# Antibody mutations against a Trinickia carrier domain-containing protein

The target, a carrier domain-containing protein from Trinickia, whose residues appear without a prefix: MSEINDYQTPEEAALASIFCEILNLDRIDPDVGYLDLGGNSISLYLILEKVKERYAIDLDPQLFFKRETSSLRELAIAIARQTAVLF

The starting antibody Fv, with its heavy (H:) and light (L:) chains each numbered sequentially: VH: QVQLVQSGGGLVQPGGSLRVSCAASGFSFSLLITDWVRQAPGKGFEWVGRSIYYSSKWTTEYAASVRGRFTISRHTSEDLLYLELNTVKTEDTAVYFCARLDEFDPSSSSSSLGFAIWGQGTMVTVSS VL: DIQMTQSPSSVSASVGDRVIITCRASQGISNRLAWYQQKPGRAPRLLIYDASNLHSGVPSRFSGRGSGTEFTLTINSLQPEDFATYYCQQAYDSSLTFGGGTKVEIK

The two are predicted to dock like this:
Amino acid sequence: MSEINDYQTPEEAALASIFCEILNLDRIDPDVGYLDLGGNSISLYLILEKVKERYAIDLDPQLFFKRETSSLRELAIAIARQTAVLF
Amino acid sequence: QVQLVQSGGGLVQPGGSLRVSCAASGFSFSLLITDWVRQAPGKGFEWVGRSIYYSSKWTTEYAASVRGRFTISRHTSEDLLYLELNTVKTEDTAVYFCARLDEFDPSSSSSSLGFAIWGQGTMVTVSS
Amino acid sequence: DIQMTQSPSSVSASVGDRVIITCRASQGISNRLAWYQQKPGRAPRLLIYDASNLHSGVPSRFSGRGSGTEFTLTINSLQPEDFATYYCQQAYDSSLTFGGGTKVEIK
């Protein structure tokens, strides 16, 4: 069961909600990569569309295929950086 | 009917260049992931690279053995992918396949990262 | 890169035999493993994805098992059309790697 203290940023919390919905999970270890969480190409498309809907950004799909860039922590950093550039 | 149809290839001298094409048909996904894989004569497979098309953006990734020499590109007005082999070496001699990483089996709820759809293969021979 | 080691490199078998092919990963890959069949001059055919799921149209005599670092492909009554080379492939990391192959030959 994820607690509010497990997420360091609003982006992490939002991504955790999206991942749990799309991957049908109750909780997410924020340091575990997307493929280790059971991610695939269809769930990737759905997640990317949810991120676009919420943040108006197109997150790079290549990030999801590497463990070092596809944890919630790393993806949240990517979102925050890209969102900061837009404004 | 989902297909990958390849063309191009042939004989090229060391240091030369050659293009292999992969035409996709029957696809309409907004997220397109296509890989290139090669098989040297009598050998196993080696991954060459991946291209991803999403939201009008195009990204590529390459194996270390070909990075800087090979380029994956897309014809903007067609569902046509190119693998451009530059500065080729004799060890690049292989059958080159394009393959889709996506699962297209309608009876499966899981999208595996296995290659369910393959092009027929294109032979590239690097020889003097 | 994740190294994939297949064994045996070849097996000589008769129609009706049970054939077991093993694939070992150099690190844990969860269930992210695919099995392929390839006949000479042909593109590979996907048999198994996510270690144990049969791809559509694959006969039920094929089965896959395993998780982590150890995986097996089993053919439970070899048929004449099954003489081919079989490859495993990890789908855990973006730099995809394949096993060296197992050639199943007529005894």
């Amino acid at each position: 069961m994820s607690e509010i203290n497990d997420y360091q940023t609003p982006e992490e919390a939002a991504l955790a909600s999206i991942f749990c919905e799309i991957l049908n999970l109750d909780r997410i270890d924020p340091d575990v990569g997307y493929l280790d969480l059971g991610g695939n190409s269809i769930s990737l498309y759905l997640i990317l569309e949810k991120v676009k809907e919420r943040y108006a950004i197109d997150l790079d799909p290549q990030l999801f295929f590497k463990r070092e860039t596809s944890s919630l922590r790393e993806l949240a950093i990517a979102i925050a950086r890209q969102t900061a550039v837009l404004f | 009917q989902v297909q990958l149809v390849q063309s191009g290839g042939g004989l090229v001298q060391p240091g030369g260049s050659l293009r292999v094409s992969c035409a996709a048909s029957g696809f309409s996904f907004s997220l397109l992931i296509t890989d290139w894989v090669r098989q040297a004569p009598g050998k196993g497979f080696e991954w060459v690279g991946r291209s991803i098309y999403y939201s009008s953006k195009w990204t590529t990734e390459y194996a270390a053995s070909v990075r800087g020499r090979f380029t994956i590109s897309r014809h903007t007005s067609e569902d046509l992918l190119y693998l451009e082999l530059n500065t080729v070496k004799t060890e690049d001699t292989a059958v080159y396949f394009c393959a889709r990483l996506d699962e297209f089996d309608p009876s499966s709820s899981s999208s595996s990262l296995g290659f369910a759809i393959w092009g027929q293969g294109t032979m590239v021979t690097v020889s003097s | 890169d994740i190294q994939m080691t297949q064994s045996p490199s070849s097996v000589s078998a008769s129609v009706g035999d049970r054939v077991i092919i093993t694939c070992r990963a150099s690190q844990g890959i969860s269930n992210r493993l695919a099995w392929y069949q390839q006949k000479p001059g042909r593109a590979p055919r996907l048999l198994i994805y996510d270690a144990s799921n049969l791809h559509s149209g694959v006969p039920s005599r094929f089965s896959g098992r395993g998780s982590g670092t150890e995986f097996t492909l089993t053919i439970n009554s070899l048929q004449p059309e099954d003489f081919a080379t079989y490859y495993c492939q990890q789908a855990y990391d973006s730099s995809l790697t394949f096993g060296g192959g197992t050639k199943v030959e007529i005894k």

All structures and binding outcomes here are predictions from modeled complexes, not measurements.

## H:S30G, H:Y54F and H:L113W

H:S30 grazes Y45. H:Y54 lies against Y45, L48 and P61 and hydrogen-bonds to E49, while H:L113 touches L35 and F65. Is this mutant a predicted improvement over the starting sequence?

Result: No, it is on par, and the start remains the parent sequence. Phenylalanine loses the E49 bond but keeps the ring contacts, and tryptophan also reaches G39, N40 and S41. The ring may matter more than its hydroxyl, unless gains and losses cancel.

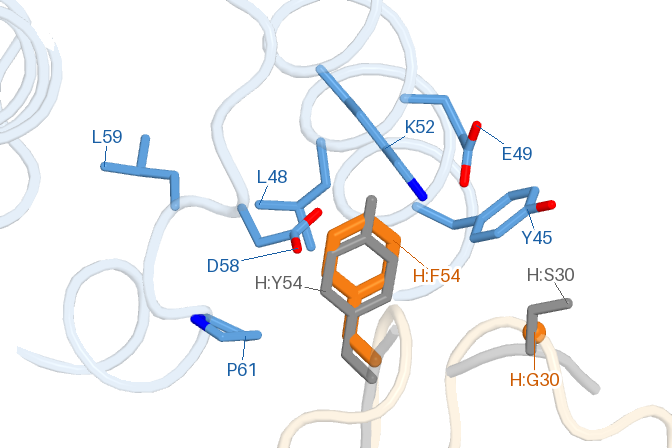
H:Y54F and H:S30G with Y45, L48, E49 and P61, showing old side chains in gray, new ones in orange and target residues in blue. The close-ups each come from a single predicted structure, whose polar contacts are dashed; the text follows the consensus of the predictions, so the two can differ.

## L:Y92L and L:S94W

In CDR-L3, L:Y92 touches D36 and hydrogen-bonds to R67, and L:S94 meets F65. Do these mutations raise, lower or preserve predicted binding?

Result: They raise it, and this mutant becomes the parent sequence. Leucine gives up the hydrogen bond but adds L35. Tryptophan covers F65 and K66 and bonds backbone to backbone with F65. Greater nonpolar contact may explain the gain, though neither mutation is tested alone.

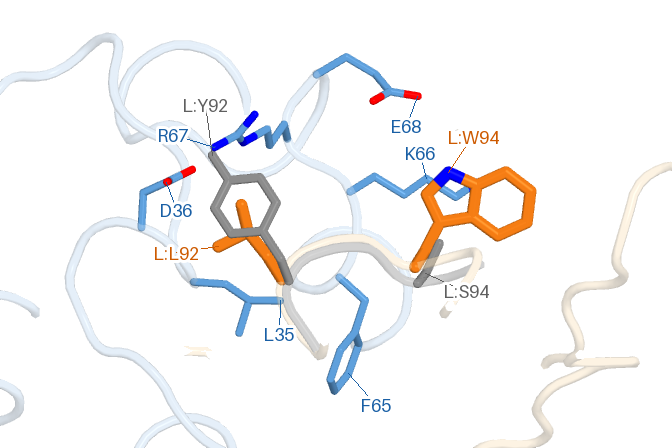
L:Y92L and L:S94W with L35, D36, F65, K66 and R67.

## H:L31N and H:D105E

H:L31 in CDR-H1 rests on L44, Y45 and P61, while H:D105 has no lasting target contact. Is this mutant predicted to outperform the parent sequence?

Result: No, it underperforms. Residue 31 gains a backbone hydrogen bond with Y45 but loses L44 and P61, and the glutamate only brushes I42. A polar amide probably suits this hydrophobic patch poorly.

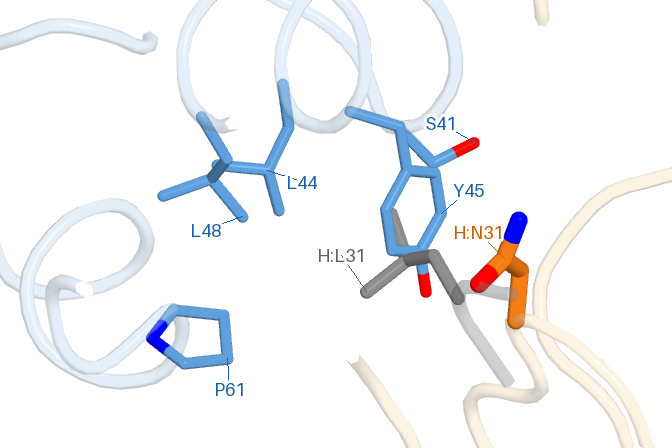
H:L31N with L44, Y45 and P61.

## H:Y54I and H:L113F

H:Y54 in CDR-H2 now spans Y45, L48, K52, D58 and P61 and bonds to E49. H:L113 touches L35. Do these mutations leave predicted binding intact?

Result: No, they impair it severely, and the antibody cannot be placed reliably. Branched isoleucine may be unable to replace a broad, flat ring, although H:L113F could contribute.

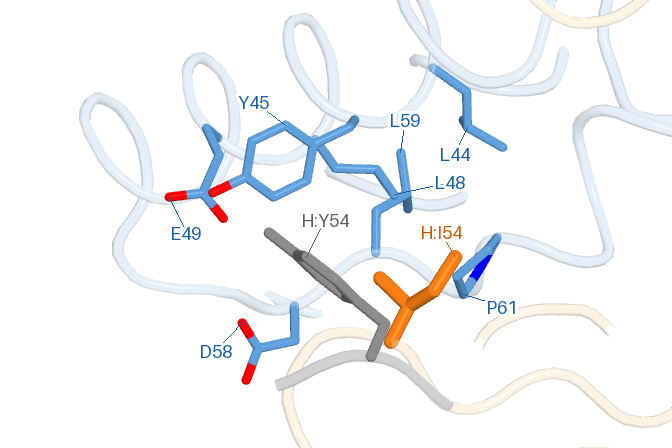
H:Y54I, overlaid on the parent's pose, with Y45, L48, E49 and P61.

## H:Y54P and L:A91P

These mutations replace the same H:Y54 ring and L:A91, which skims L35. Is the mutant a predicted improvement?

Result: No, it is a large step backward, with no dependable binding geometry. Proline lacks tyrosine's reach, and its constrained backbone could distort either loop.

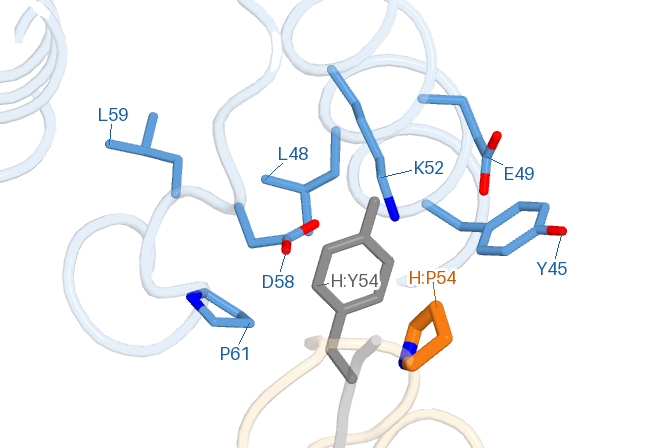
H:Y54P with Y45, L48, E49 and P61.

## H:Y54K and H:L113G

Lysine replaces the ring between Y45 and P61, and glycine removes a side chain touching L35. Does predicted binding rise, fall or hold?

Result: It falls sharply, and the modeled placement is uncertain. Lysine could in principle pair with E49, but a flexible, charged chain is probably a poor substitute for an aromatic surface. The missing leucine may also matter.

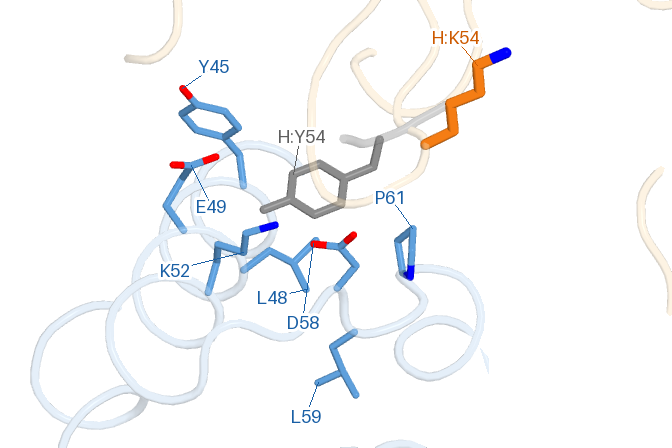
H:Y54K with Y45, E49, K52 and P61.

## H:I33V and H:D102Y

H:I33 contacts F65, and H:D102 in CDR-H3 hydrogen-bonds to S41. Is this mutant expected to outperform the parent sequence?

Result: No, it falls far short and yields no trustworthy complex. Valine may reach F65 less well, or tyrosine may fit poorly where a small polar group meets S41.

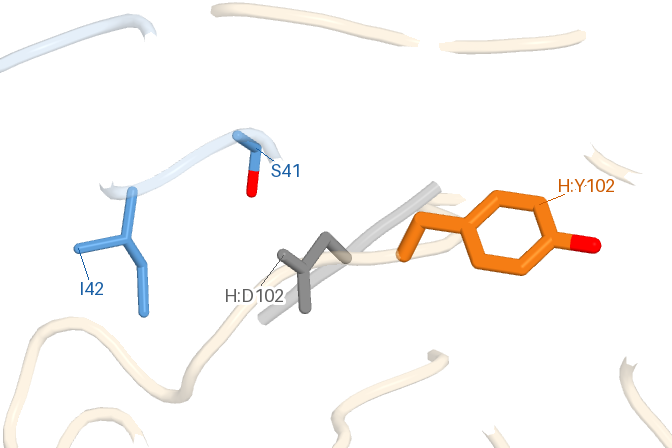
H:D102Y, overlaid on the parent's pose, with S41 and I42.

## H:S55Y and H:F104I

H:S55 hydrogen-bonds to K52 and D58, and H:F104 leans on I42 and Y45. Does predicted binding survive these mutations?

Result: No, it is badly impaired, and the antibody's position is unresolved. Serine fits a short hydroxyl between two charged residues, an arrangement that bulky tyrosine is unlikely to reproduce. The share due to H:F104I is unknown.

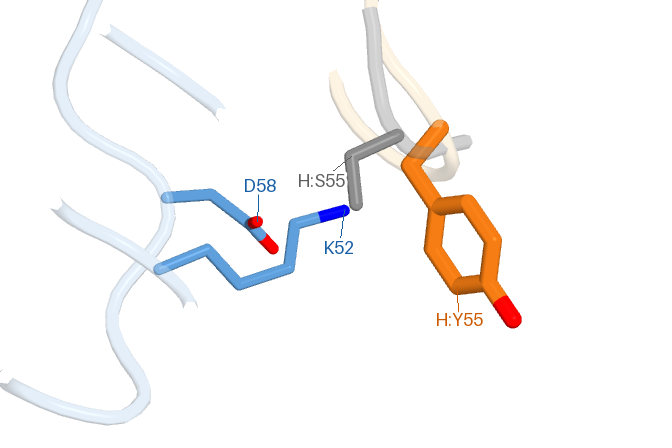
H:S55Y, overlaid on the parent's pose, with K52 and D58.

## L:A91Y and L:S95P

In CDR-L3, L:A91 skims L35, and L:S95 has no consistent target contact. Is this mutant a predicted improvement?

Result: Yes, a large one, and it becomes the parent sequence. Neither new residue adds a target contact, so the effect may come through loop shape or stiffness. Elsewhere, hydrogen bonds form between H:R50 and Q62 and between L:R32 and the G38 backbone. H:L113 shifts from L35 to N40, and L:W94 loses its backbone bond with F65.

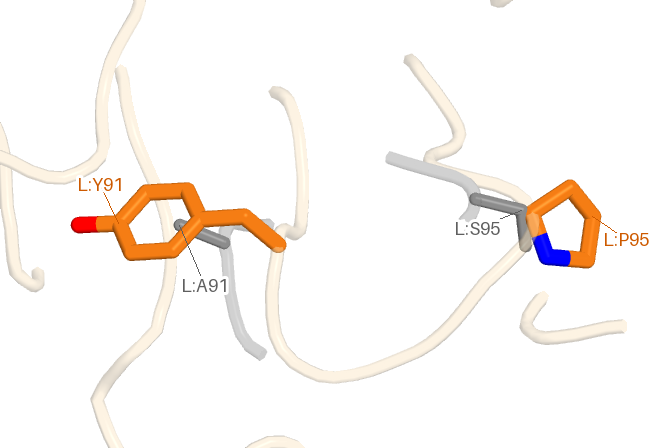
L:A91Y and L:S95P, with no target residue near enough to be drawn.

## H:D102L and H:S111M

H:D102 now only grazes S41, while H:S111 hydrogen-bonds to S41 and touches I42. Do these mutations raise, lower or preserve predicted binding?

Result: They lower it. Leucine makes no stable contact, and methionine touches N40 and I42 without the S41 bond. Two nonpolar replacements probably leave the S41 hydroxyl short of partners.

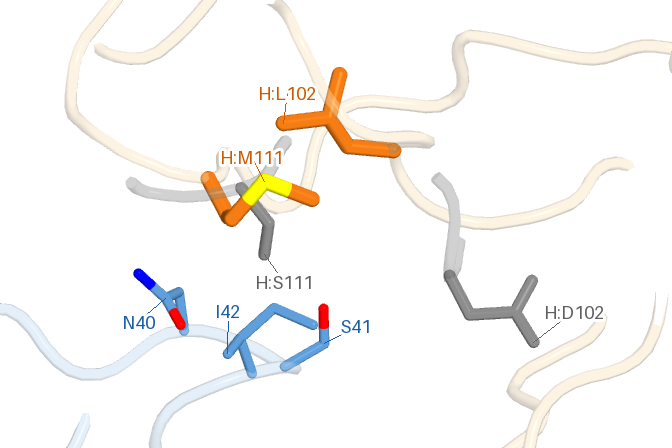
H:S111M and H:D102L with N40, S41 and I42.

## H:R50K, H:Y54N and H:S55G

In CDR-H2, H:R50 has a backbone hydrogen bond with Q62, H:Y54 spans Y45 to P61, and H:S55 bonds to K52 and D58. Is this mutant predicted to beat the parent sequence?

Result: No, it does far worse, with no credible placement. Losing both the ring and the neighboring hydroxyl probably strips this loop of much of its grip.

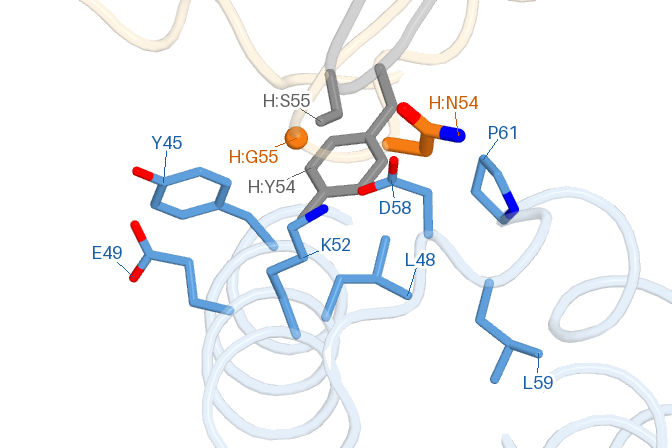
H:Y54N and H:S55G with Y45, E49, K52 and D58.

## H:S55Y, H:T59H and H:F104N

H:S55 bonds to K52 and D58, H:T59 bonds to Q62, and H:F104 touches I42. Is predicted binding left intact?

Result: No, it is heavily impaired. Tyrosine and histidine still touch the target but form none of those hydrogen bonds, and asparagine leaves I42. H:Y54 also loses its E49 bond, suggesting that larger neighbors disturb the fit of CDR-H2.

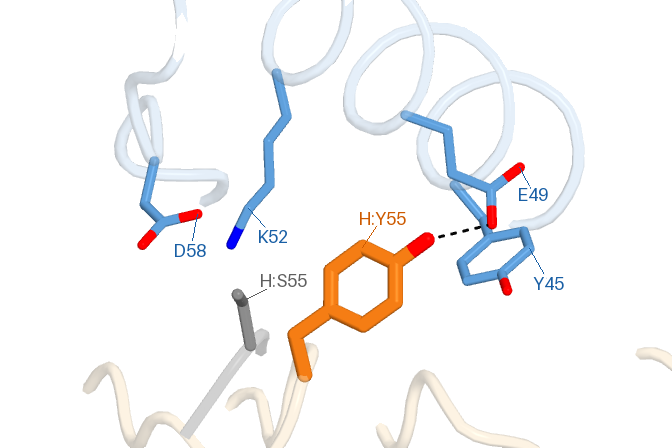
H:S55Y with E49, K52 and D58.

## H:T59E and H:S111E

H:T59 bonds to Q62, while H:S111 bonds to S41 and touches I42. Is this mutant a predicted improvement?

Result: No, it is a step backward. H:E59 keeps only the backbone bond with Q62 and sits close to D60, where like charges probably repel. H:E111 trades S41 for N40, and the salt bridge from H:K57 to D58 disappears.

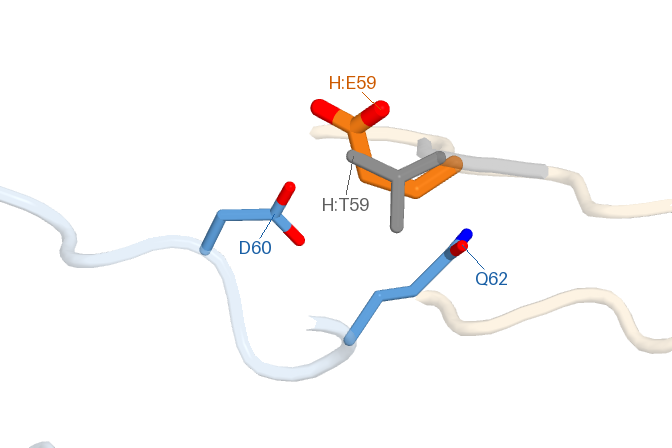
H:T59E with D60 and Q62.

## H:I52L and L:L92I

H:I52 contacts P61, Q62 and F65, and L:L92 contacts L35, D36 and R67. Do these swaps raise, lower or preserve predicted binding?

Result: They roughly preserve it, and the parent sequence stays. L:I92 keeps all three partners, whereas H:L52 retains only P61. Similar size and hydrophobicity may be enough here, though the contacts do not explain why the losses cost so little.

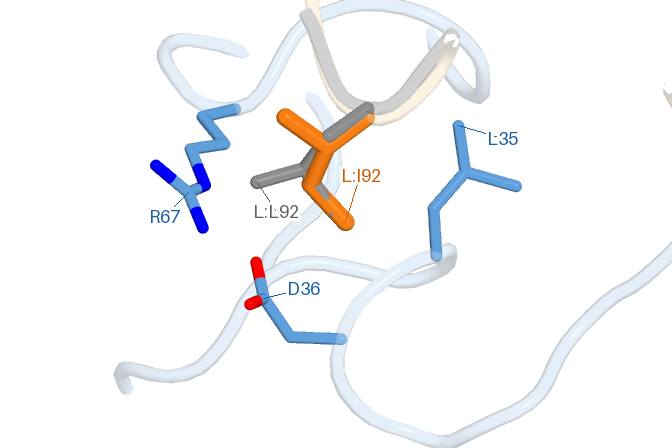
L:L92I with L35, D36 and R67.

## H:L31N and L:R32I

H:L31 rests on L44 and Y45. In CDR-L1, L:R32 hydrogen-bonds to the backbone of L35, G38 and G39. Is this mutant expected to outperform the parent sequence?

Result: No, it underperforms by a wide margin. Asparagine loses L44, and isoleucine merely brushes L35. H:L31N appeared in a milder loss on an earlier parent, so removing arginine's hydrogen-bond donors probably adds to the damage.

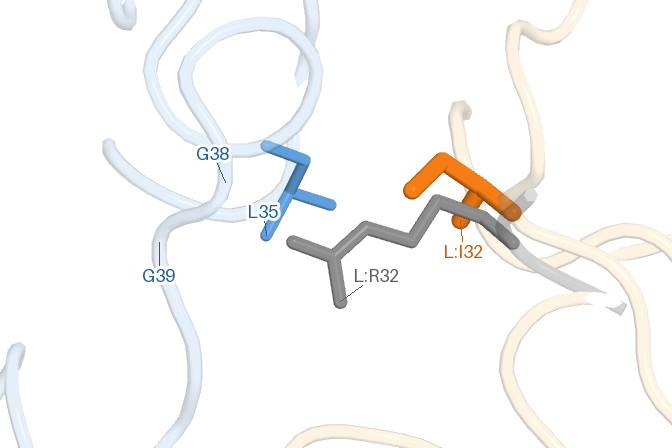
L:R32I with L35, G38 and G39.

## H:I52G, H:T59I and H:S111K

H:I52 sits against P61, Q62 and F65, while H:T59 bonds to Q62 and H:S111 to S41. Does predicted binding remain intact?

Result: No, it is greatly impaired, and no reliable complex emerges. Glycine probably leaves a gap that leucine could fill, and the other mutations remove hydrogen-bonding hydroxyls.

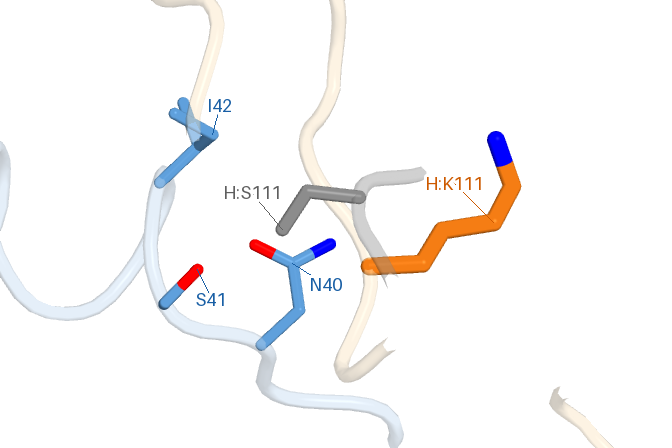
H:S111K, overlaid on the parent's pose, with N40, S41 and I42.

## H:S28T, H:F104P and L:W94S

H:S28 has no persistent target contact, H:F104 touches I42, and L:W94 covers Q62, F65 and K66. Is this mutant a predicted improvement?

Result: Yes, and it becomes the parent sequence. Threonine stays clear of the target, proline keeps I42, and the restored serine hydrogen-bonds to the F65 backbone. H:F29 gains Y45, and H:R50 gains F65. Tryptophan's bulk seems dispensable in this setting, and proline may steady CDR-H3, but their effects cannot be separated.

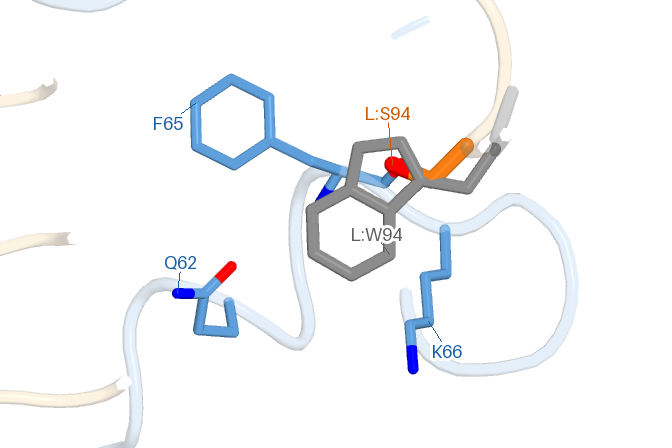
L:W94S with Q62, F65 and K66.

## H:L31G and L:R32M

H:L31 touches L44, Y45 and P61, and L:R32 bonds to the backbone of L35, G38 and G39. Does predicted binding rise, fall or hold?

Result: It falls steeply, leaving the antibody's placement in doubt. Glycine offers no side chain to the hydrophobic patch, and methionine is long but lacks arginine's donors. Both losses probably count.

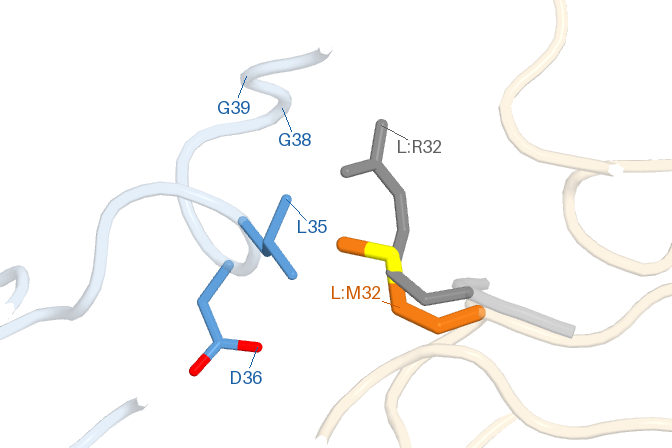
L:R32M with L35, G38 and G39.

## What does this target want from a binder?

The best design carries H:S28T, H:F104P, L:A91Y, L:Y92L and L:S95P, with L:S94 restored. It has a confidently modeled interface and is predicted to bind far better than the start.

Its sequence: VH: QVQLVQSGGGLVQPGGSLRVSCAASGFTFSLLITDWVRQAPGKGFEWVGRSIYYSSKWTTEYAASVRGRFTISRHTSEDLLYLELNTVKTEDTAVYFCARLDEPDPSSSSSSLGFAIWGQGTMVTVSS VL: DIQMTQSPSSVSASVGDRVIITCRASQGISNRLAWYQQKPGRAPRLLIYDASNLHSGVPSRFSGRGSGTEFTLTINSLQPEDFATYYCQQYLDSPLTFGGGTKVEIK

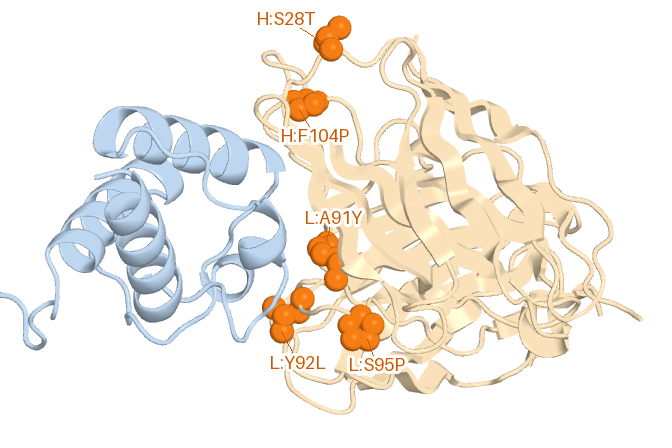
The final complex, with the target pale blue, the antibody pale orange and side chains that differ from the start as orange spheres.

The predictions favor nonpolar cover over L44, Y45, L48, P61 and F65: leucine at H:31, an aromatic ring at H:54, and isoleucine or leucine at H:52. Around that surface they favor well-placed hydrogen bonds, from serine at H:55 to K52 and D58, threonine at H:59 to Q62, and arginine at L:32 to the L35, G38 and G39 backbone. Salt bridges from H:K57 to D58 and H:E61 to K66 complete the rim.

In CDR-L3, the favored combination is leucine or isoleucine at L:92 beside L35, and tyrosine at L:91 with proline at L:95, which may shape the loop. In CDR-H3, proline at H:104 suffices against I42.

The predictions argue against nonaromatic residues at H:54, bulk at H:55 or H:111, negative charge beside D60, and nonpolar replacements for L:R32 or H:D102. Every mutant combines mutations, so these preferences are inferences, firmest where the same position changes repeatedly.